# Fitting a helical minibinder to phospholipase A2 inhibitor NAI

A helical binder lying across β-strands has to cover exposed hydrophobic side chains without leaving the polar groups between them buried and unpaired. That is the problem at this site on phospholipase A2 inhibitor NAI from Notechis ater, where loops and a helix border the strands.

Target sequence: LECEICIGLGLECNTWTKTCDANQDTCVTFQTEVIRAPVSLSLISKSCGTSDTCHLNYVETSPHNELTVKTKRTCCTGEECKTLPPPVLGHKVNPPNGLQCPGCLGLSSKECTEHLVSCRGSENQCLSIIGKEFGLFFRALSYKGCATESLCTLFEKRFWNVLEDVEVDFKCTPALPKSSQ

Starting minibinder, 66 residues: LSKKLVFFLRFLIFFQDPDIAKKAAQAVFEEEEDSDDQSEDAKNERKLLKQVKKVGKVLYKFVFHN

This is the structural model for those sequences.
């Protein structure tokens, strides 16, 4: 199987063609919008992949009331890749859906401080990720936020085999209504 | 804090692509190999790693600096 390969800013990127590994049976395009209203950043990547996650074609997560990440995944093989339209995701923020979760964005060197996040669209899970390196927990390397169930499923299928010396501990739990006092 | 873990988590969350996240983590600690392999694939892989670093820096500034 041969696939286009790239990563870039915007809706397109310069590609080259690679022969995939024998265990990779599909080409995958990721189109991401990182939305910090009223601005957004578009990202694109294309790679070889495996078809077991192709049904997870939309994922979304929000770690902050002013920050949402939306990703559309598209799989293709052979000639269909040439005619497949680019994924279109847009920079529109989905409306609040009445659920809430703890959120924090500790993907920097700062310690993660929790706050309540209004979930949006189809975000119905509270996602929590805590990073370990060489067996040590780093609270400053953590992420919490609202997430779609599809994102939780994607992480369950991929998480354990990504890096040898990096582990993450993650959990998804159903998000609760804002009025659940 | 480890830059490898930060880049891995950053790309995992924002691209939501574990394979790209792995490459981003590797790129933080690896210089380009001095290799006699001048194949087109090897050259393109090195370009990919440089682009991953560039995208990661832009993403960080967008999320945290603004």
């Amino acid at each position: 199987l041969e696939c286009e390969i790239c990563i870039g800013l915007g809706l397109e990127c310069n590609t080259w063609t690679k022969t995939c590994d024998a265990n990779q049976d599909t080409c995958v395009t990721f189109q991401t919008e990182v939305i910090r209203a009223p601005v957004s950043l578009s990202l694109i990547s294309k790679s070889c992949g495996t078809s077991d996650t192709c049904h997870l074609n939309y994922v979304e997560t929000s770690p902050h009331n002013e920050l949402t990440v939306k990703t559309k995944r598209t799989c293709c093989t052979g000639e269909e890749c040439k005619t497949l339209p680019p994924p279109v995701l847009g920079h529109k923020v989905n409306p609040p859906n009445g659920l809430q979760c703890p959120g924090c964005l500790g993907l920097s060197s700062k310690e993660c401080t929790e706050h309540l996040v209004s979930c949006r669209g189809s975000e119905n899970q509270c996602l929590s990720i805590i990073g370990k390196e060489f067996g040590l927990f780093f609270r400053a390397l953590s992420y919490k936020g609202c997430a779609t169930e599809s994102l939780c499923t994607l992480f369950e299928k991929r998480f354990w085999n990504v890096l040898e010396d990096v582990e993450v501990d993650f959990k998804c739990t159903p998000a609760l209504p804002k009025s659940s006092q | 804090l480890s830059k490898k873990l930060v880049f891995f988590l950053r790309f995992l969350i924002f691209f939501q692509d574990p394979d790209i996240a792995k490459k981003a983590a590797q790129a933080v600690f690896e210089e380009e190999e001095d290799s006699d392999d001048q194949s087109e694939d090897a050259k393109n892989e090195r370009k990919l790693l440089k682009q991953v670093k560039k995208v990661g820096k832009v993403l960080y500034k967008f999320v945290f600096h603004n």

Every structure and binding verdict here comes from a computed interface, not a measurement. Each trial mutates the template, meaning the best design so far. Residues belong to the binder unless marked as the target's.

## The first helix and the middle of the third

In trial 1, the predicted outcome for Leu1→Thr + Lys4→His + Pro18→Tyr, relative to the template, is a wash. Tyr18 leaves the proline's partner, target Arg158, to lie against target Asn161 and Val162, hydrogen-bonding to the former's backbone. Meanwhile position 4 loses its salt bridge to target Asp165, and position 1 leaves target Leu141. The pose shifts, and gains may offset losses. The template is unchanged.

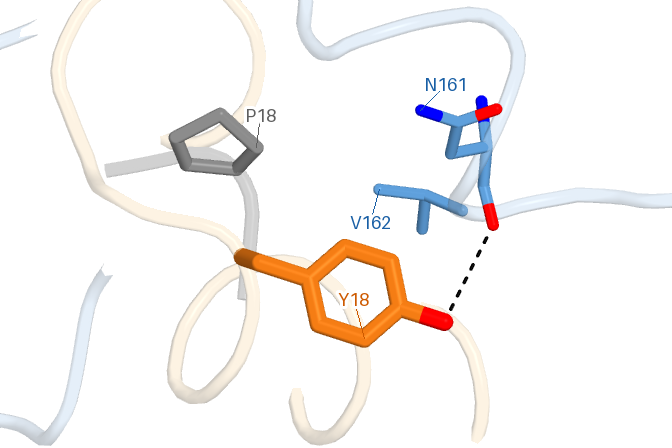
Pro18→Tyr near target Asn161 and Val162, with the old binder overlaid on the new pose, the old side chain gray, the new one orange and target residues blue. Throughout, dashed lines are the polar contacts of just the one model drawn; the text goes by what most predictions agree on, which may be fewer bonds.

In trial 2, the modelled Val55→Ser variant binds about as favorably as the template. Valine on the third helix covers target Ile7, Gly8 and Leu9, whereas serine reaches only the last. The binder resettles, bringing Phe7 against target Leu105, which may help compensate. Serine is not kept.

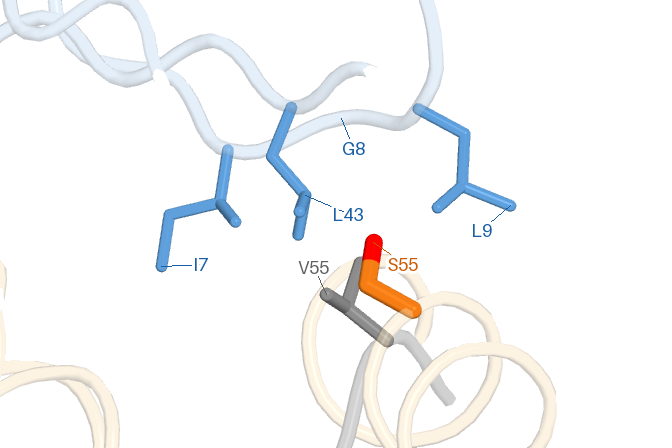
Val55→Ser beside target Ile7, Gly8, Leu9 and Leu43.

In trial 3, Val6→Ile + Ile13→Lys + Val55→Ile shifts predicted binding strongly for the better. Ile55 extends valine's coverage to target Leu43, and position 6 moves from target Leu141 to target Phe138. Position 13 leaves a hydrophobic cluster of target Leu107, Ile129, Tyr143 and Phe155, its lysine just grazing target Asn161. A charge would suit that cluster poorly and may prompt the accompanying change of pose, but this trial cannot apportion credit. All three mutations enter the template.

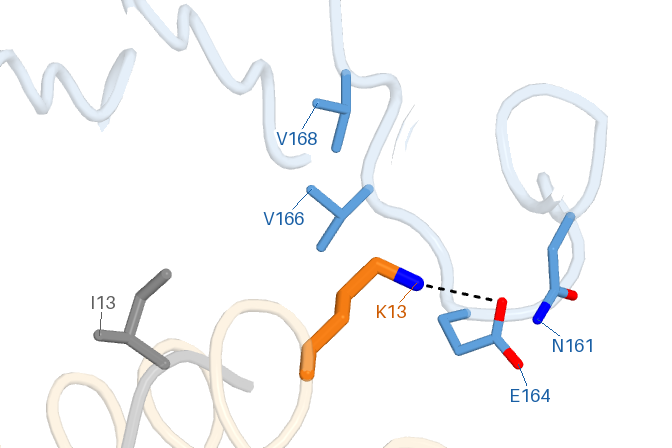
Ile13→Lys near target Asn161, Glu164, Val166 and Val168, with the old binder overlaid on the new pose.

Given Ile55→Leu + Phe64→Val in trial 4, the binder is expected to bind worse. Leu55 touches the same target residues as isoleucine, but the short Val64 loses the ring's hold on target Leu105 and Leu107. That uncovered loop is a plausible cause, although altered branching at 55 may also matter. The template stands.

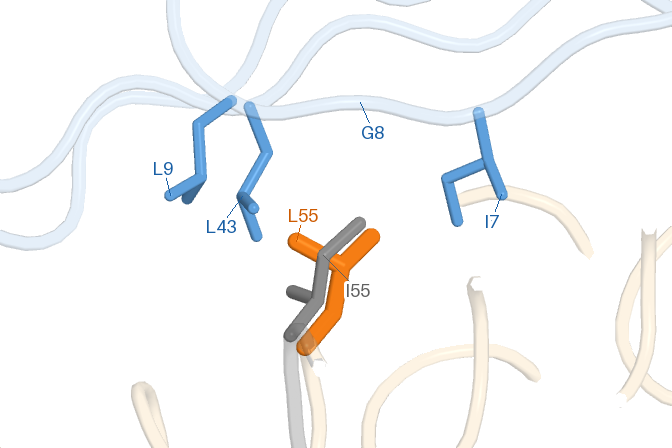
Ile55→Leu beside target Ile7, Gly8, Leu9 and Leu43.

## The second helix and nearby charges

In trial 5, introducing Ile20→Val + Glu45→Arg slightly raises predicted affinity, and both are kept. Val20 retains target Ile7 but loses target Ser47. Arg45 gives up glutamate's salt bridge to target Lys18, whose positive charge now lies near the binder's Lys23. These contacts do not explain the gain.

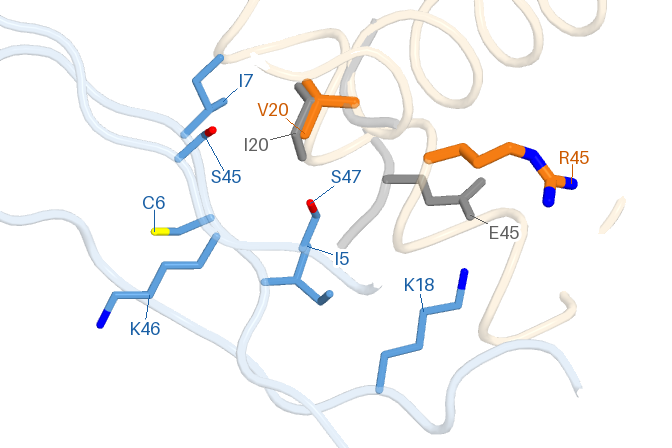
Ile20→Val + Glu45→Arg with target Ile7, Lys18 and Ser47.

In trial 6, the computed result for Arg10→Asn + Lys23→Glu + Val52→Leu is a loss. Glu23 forms a salt bridge with target Lys18, and Leu52 meets target Ile7 more fully. Asn10, however, keeps only target Leu141, surrendering arginine's salt bridge to target Glu133 and hydrogen bond to the backbone of target Arg139. Losing that long donor probably outweighs the additions, and none is carried forward.

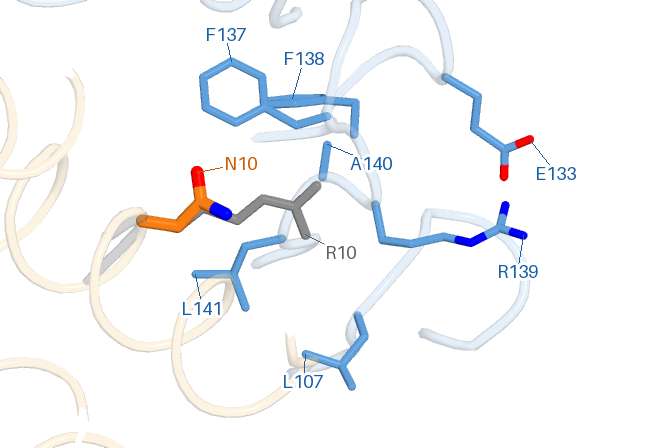
Arg10→Asn among target Glu133, Arg139 and Leu141.

In trial 7, the modelled Val20→Tyr + Tyr60→Leu + Phe64→Tyr variant binds far less favorably and is dropped. Tyr20 stays on target Ile7 and adds a hydrogen bond to the backbone of target Cys6. Position 60 loses a glancing contact with target Leu107, while 64 remains on target Leu105. The pose shifts, separating Phe8 from target Ile7 and Leu43, and Arg10 from target Glu133. Bulk at 20 may be displacing the binder.

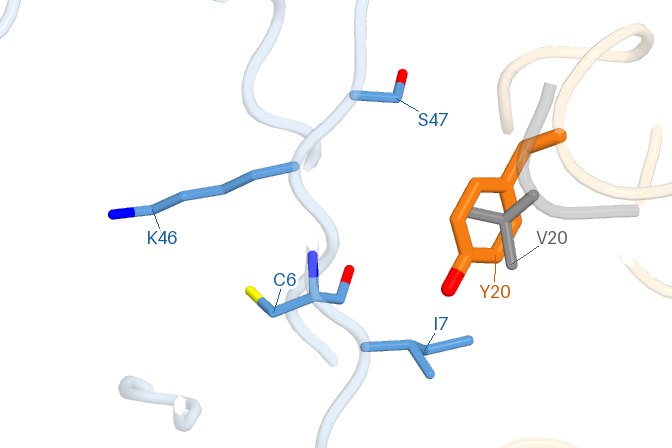
Val20→Tyr beside target Cys6, Ile7, Lys46 and Ser47.

## The third helix and the chain ends

In trial 8, Leu9→Val + Val63→Trp + Asn66→Tyr leaves predicted binding about where it was. Position 9 still meets target Phe137. Trp63 keeps the backbone hydrogen bond to target Arg36 and spreads over a patch including target Val34, Leu67 and Leu105, while position 66 trades its hydrogen bond from target Arg36 to target His64. Losses elsewhere, including Leu12 against target Ile7, may cancel the added surface. The template stays.

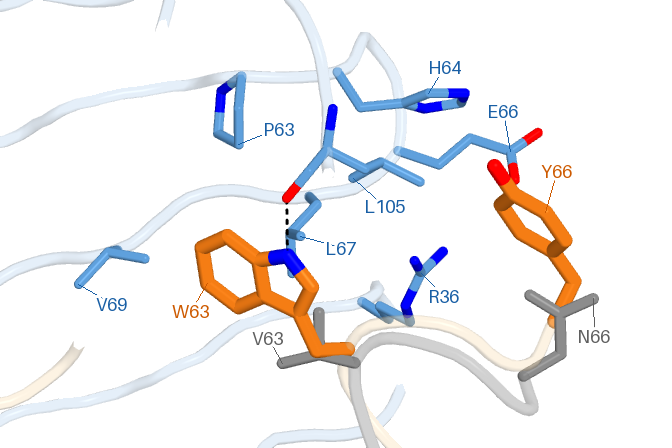
Val63→Trp + Asn66→Tyr with target Arg36, His64, Leu67 and Leu105.

With Lys47→Trp in trial 9, the binder is expected to bind far worse, so lysine stays. Lys47 has no persistent target contact in this template, and the variant cannot be placed reliably on the target. Contacts therefore offer no explanation.

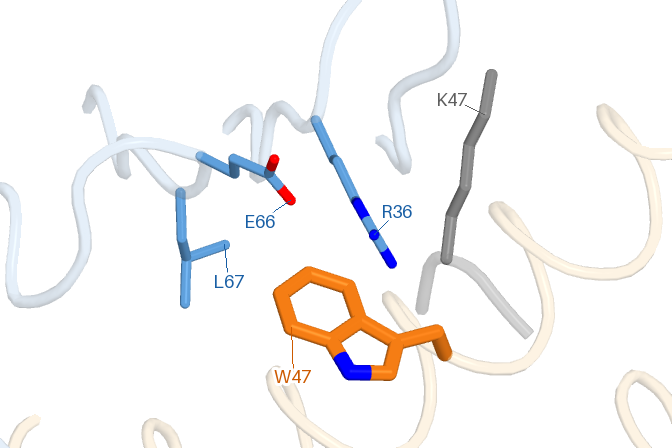
Lys47→Trp with target Arg36, Glu66 and Leu67, the old binder overlaid on the new pose.

In trial 10, introducing Leu1→Phe + Phe7→Met + Lys13→Asp lowers computed affinity. Position 1 moves from target Leu136 and Phe137 to target Phe138, and Met7 keeps target Leu107. Asp13 hydrogen-bonds to the backbone of target Val162, but puts an acid where lysine skirted target Glu133 and Glu164. Repulsion is possible, and Arg10 also loses its salt bridge to target Glu133. The set is discarded.

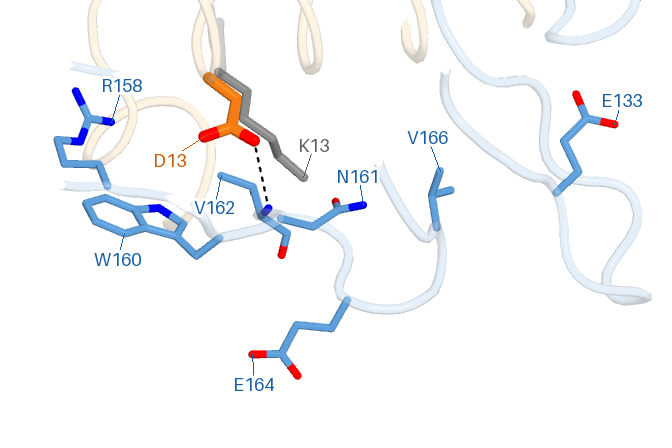
Lys13→Asp near target Glu133, Val162 and Glu164.

## The central strands

In trial 11, the predicted outcome for Ile55→Val alone is a loss, so isoleucine stays. Valine still touches target Ile7, Gly8 and Leu9 and even adds target Leu43, but Leu12 leaves target Ile7 and Phe15 leaves target Leu151. Isoleucine's extra carbon may help seat the whole binder in this pose, which suggests that it contributed in trial 3.

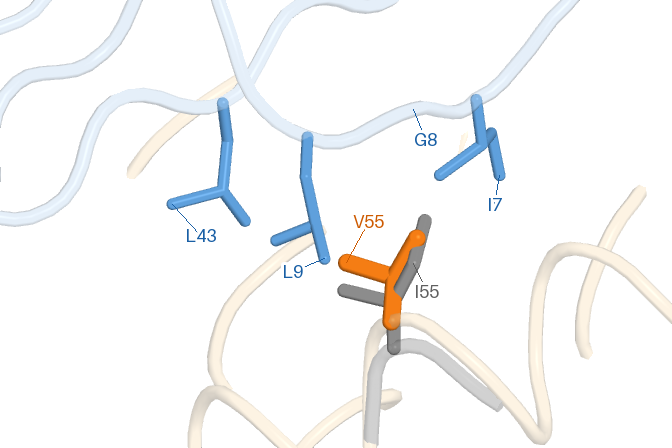
Ile55→Val beside target Ile7, Gly8, Leu9 and Leu43.

In trial 12, the modelled Gln16→His variant binds slightly more favorably and becomes the template. Histidine preserves glutamine's contact with target Phe30 and its hydrogen bonds to target Thr32 and Ser45, while also lying against target Leu43 and Ile44. A compact polar ring plausibly suits this mixture of hydroxyls and hydrocarbon. Elsewhere, Asp41 gains a salt bridge to target Lys18.

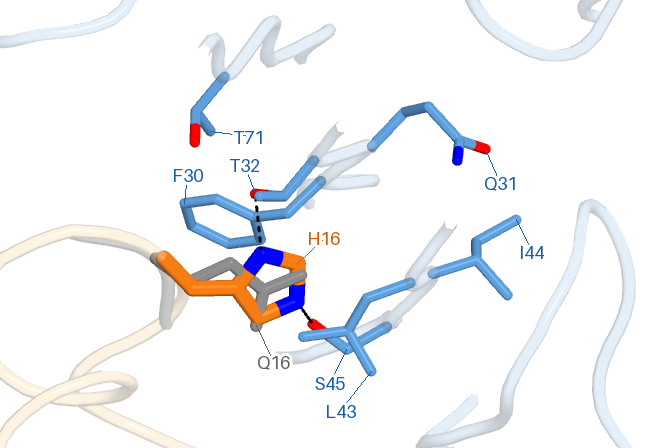
Gln16→His among target Phe30, Thr32, Leu43, Ile44 and Ser45.

In trial 13, Leu48→Met shifts predicted binding sharply for the worse and is rejected. Either side chain touches target Ile7 and Trp16, so the local contacts do not explain the drop. Farther away, Phe15 loses target Leu151 and Lys13 its salt bridge to target Asp165. Branched leucine may set the binder's position better than flexible methionine does.

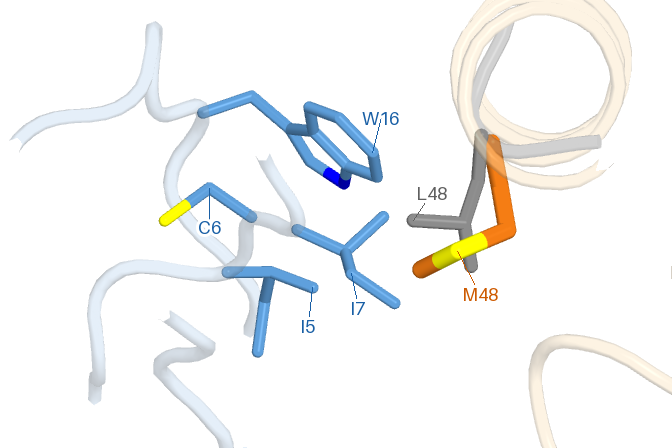
Leu48→Met beside target Ile7 and Trp16.

Given Phe11→Trp + His16→Trp in trial 14, the binder is expected to bind much worse. Trp11 keeps target Val34 and Val69, and Trp16 keeps the hydrogen bond to target Ser45, but both positions lose target Thr32, including histidine's hydrogen bond to it. The indoles may be too large to settle there, though either could be responsible. Neither is kept.

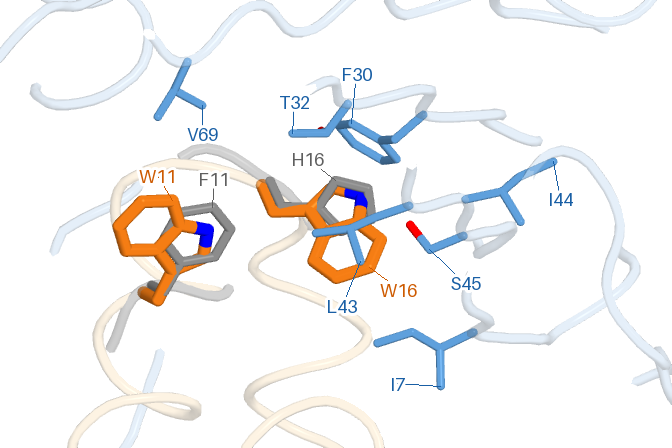
Phe11→Trp + His16→Trp with target Phe30, Thr32, Ser45 and Val69.

In trial 15, introducing His16→Ser + Asp19→Lys keeps predicted affinity about level, and the template stands. Serine loses the ring's broad packing and the hydrogen bond to target Ser45, yet still bonds to target Thr32. Position 19 exchanges target Gln24 and Ser47 for target Val162. Unless Lys19 is compensating, satisfying target Thr32 may matter more than covering its neighbors.

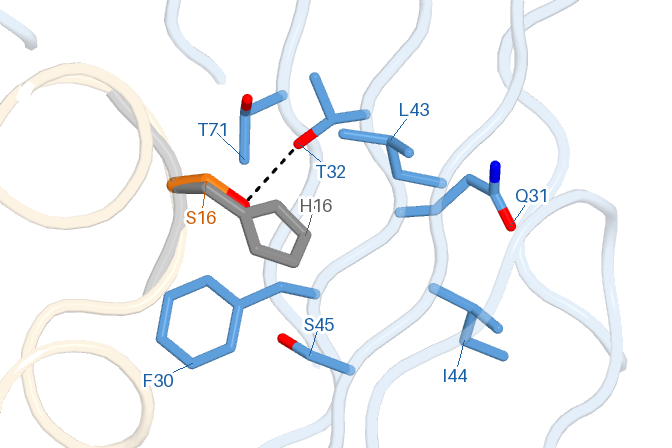
His16→Ser among target Phe30, Thr32, Leu43 and Ser45.

## The target's hydrophobic loops

In trial 16, the computed result for Phe7→Met alone is essentially a tie, and phenylalanine stays. Both side chains rest against target Leu107, so an aromatic ring seems dispensable here. This points toward the mutations at 1 or 13 for the loss in trial 10, although the template has since gained His16.

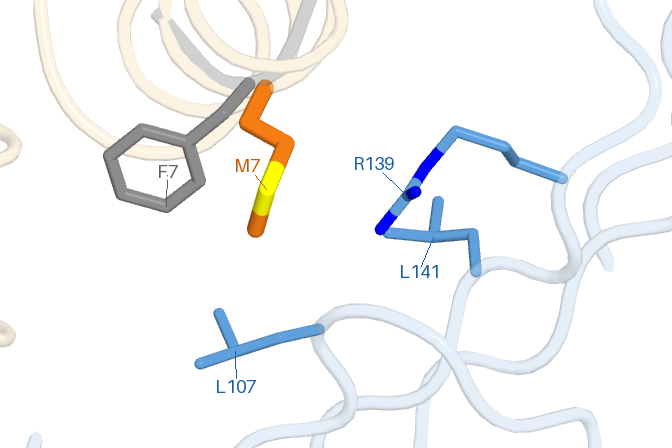
Phe7→Met near target Leu107, Arg139 and Leu141.

In trial 17, the modelled Ala25→Leu + Phe29→Lys variant binds about as favorably as the template and is not adopted. Leu25 settles against target Phe137, which alanine only brushes, while position 29 leaves that ring for a salt bridge with target Glu164. One hydrophobic contact may simply replace another, with the ion pair adding little.

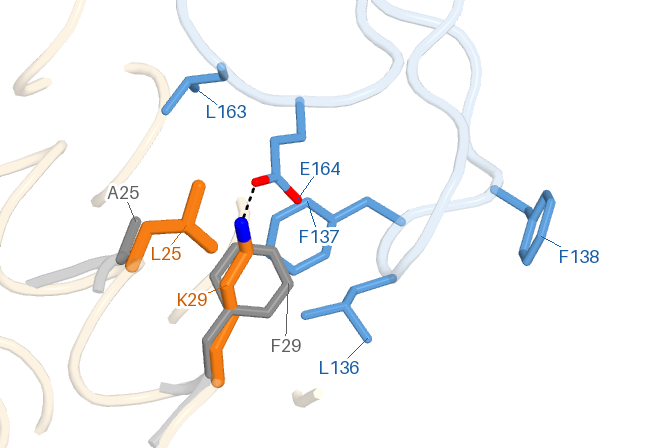
Ala25→Leu + Phe29→Lys with target Phe137, Leu163 and Glu164.

In trial 18, Lys13→Phe + Asp17→Asn + Ala25→Ile shifts predicted binding slightly for the better, and all are kept. Position 13 trades target Leu163 and the salt bridge to target Asp165 for the rings of target Phe138 and Phe159. Asn17 preserves aspartate's hydrogen bonds to target Ser45 and Ser47, and Ile25 meets target Phe137 more fully than alanine. Better coverage of these aromatics is a reasonable explanation, though no mutation is isolated.

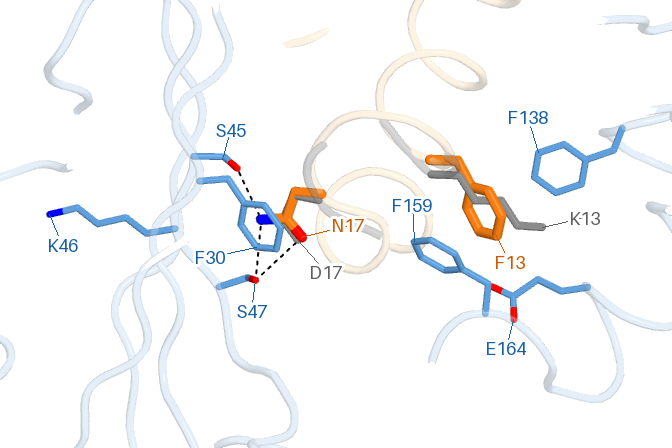
Lys13→Phe + Asp17→Asn with target Ser45, Ser47, Phe138 and Phe159.

## The whole interface

The best design comes from trial 18 and is predicted to bind far better than the start. Its net changes are Val6→Ile + Ile13→Phe + Gln16→His + Asp17→Asn + Ile20→Val + Ala25→Ile + Glu45→Arg + Val55→Ile.

Final sequence: LSKKLIFFLRFLFFFHNPDVAKKAIQAVFEEEEDSDDQSEDAKNRRKLLKQVKKIGKVLYKFVFHN

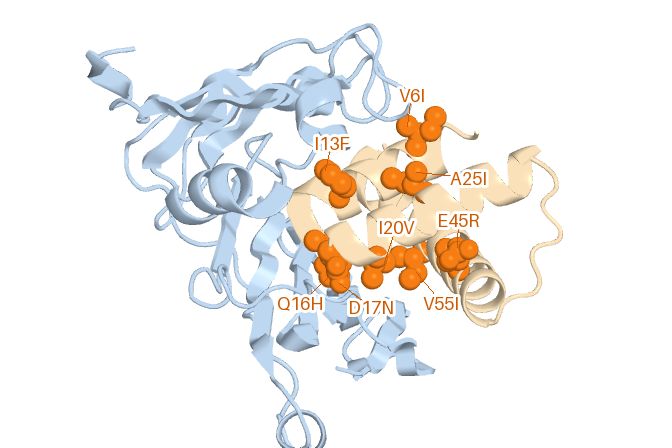
The final complex, with the target pale blue, the binder pale orange and side chains that differ from the start as orange spheres.

The predictions favor a broad hydrophobic face with a few well-placed polar groups. On the first helix, Phe11 covers target Val34 and Val69, while Phe13, Phe14 and Phe15 engage the region around target Ile129, Phe138 and Phe159. Arg10 offers a long hydrogen-bond donor to the target's loop backbones. Positions 16 and 17 suit modest polar side chains that can pair with target Thr32, Ser45 and Ser47, with histidine slightly ahead of glutamine at 16.

On the third helix, single mutations support leucine at 48 and isoleucine at 55, both branched aliphatics against target Ile7. Phe62 and Phe64 extend the face toward target Leu41 and Leu105.

The predictions disfavor methionine at 48, valine at 55 and tryptophan at 47. With less certainty, since the mutations come in groups, they also disfavor shortening Arg10 or Phe64, an acid at 13, tyrosine at 20 and paired tryptophans at 11 and 16. Added bulk is best judged by whether the rest of the modelled interface stays seated.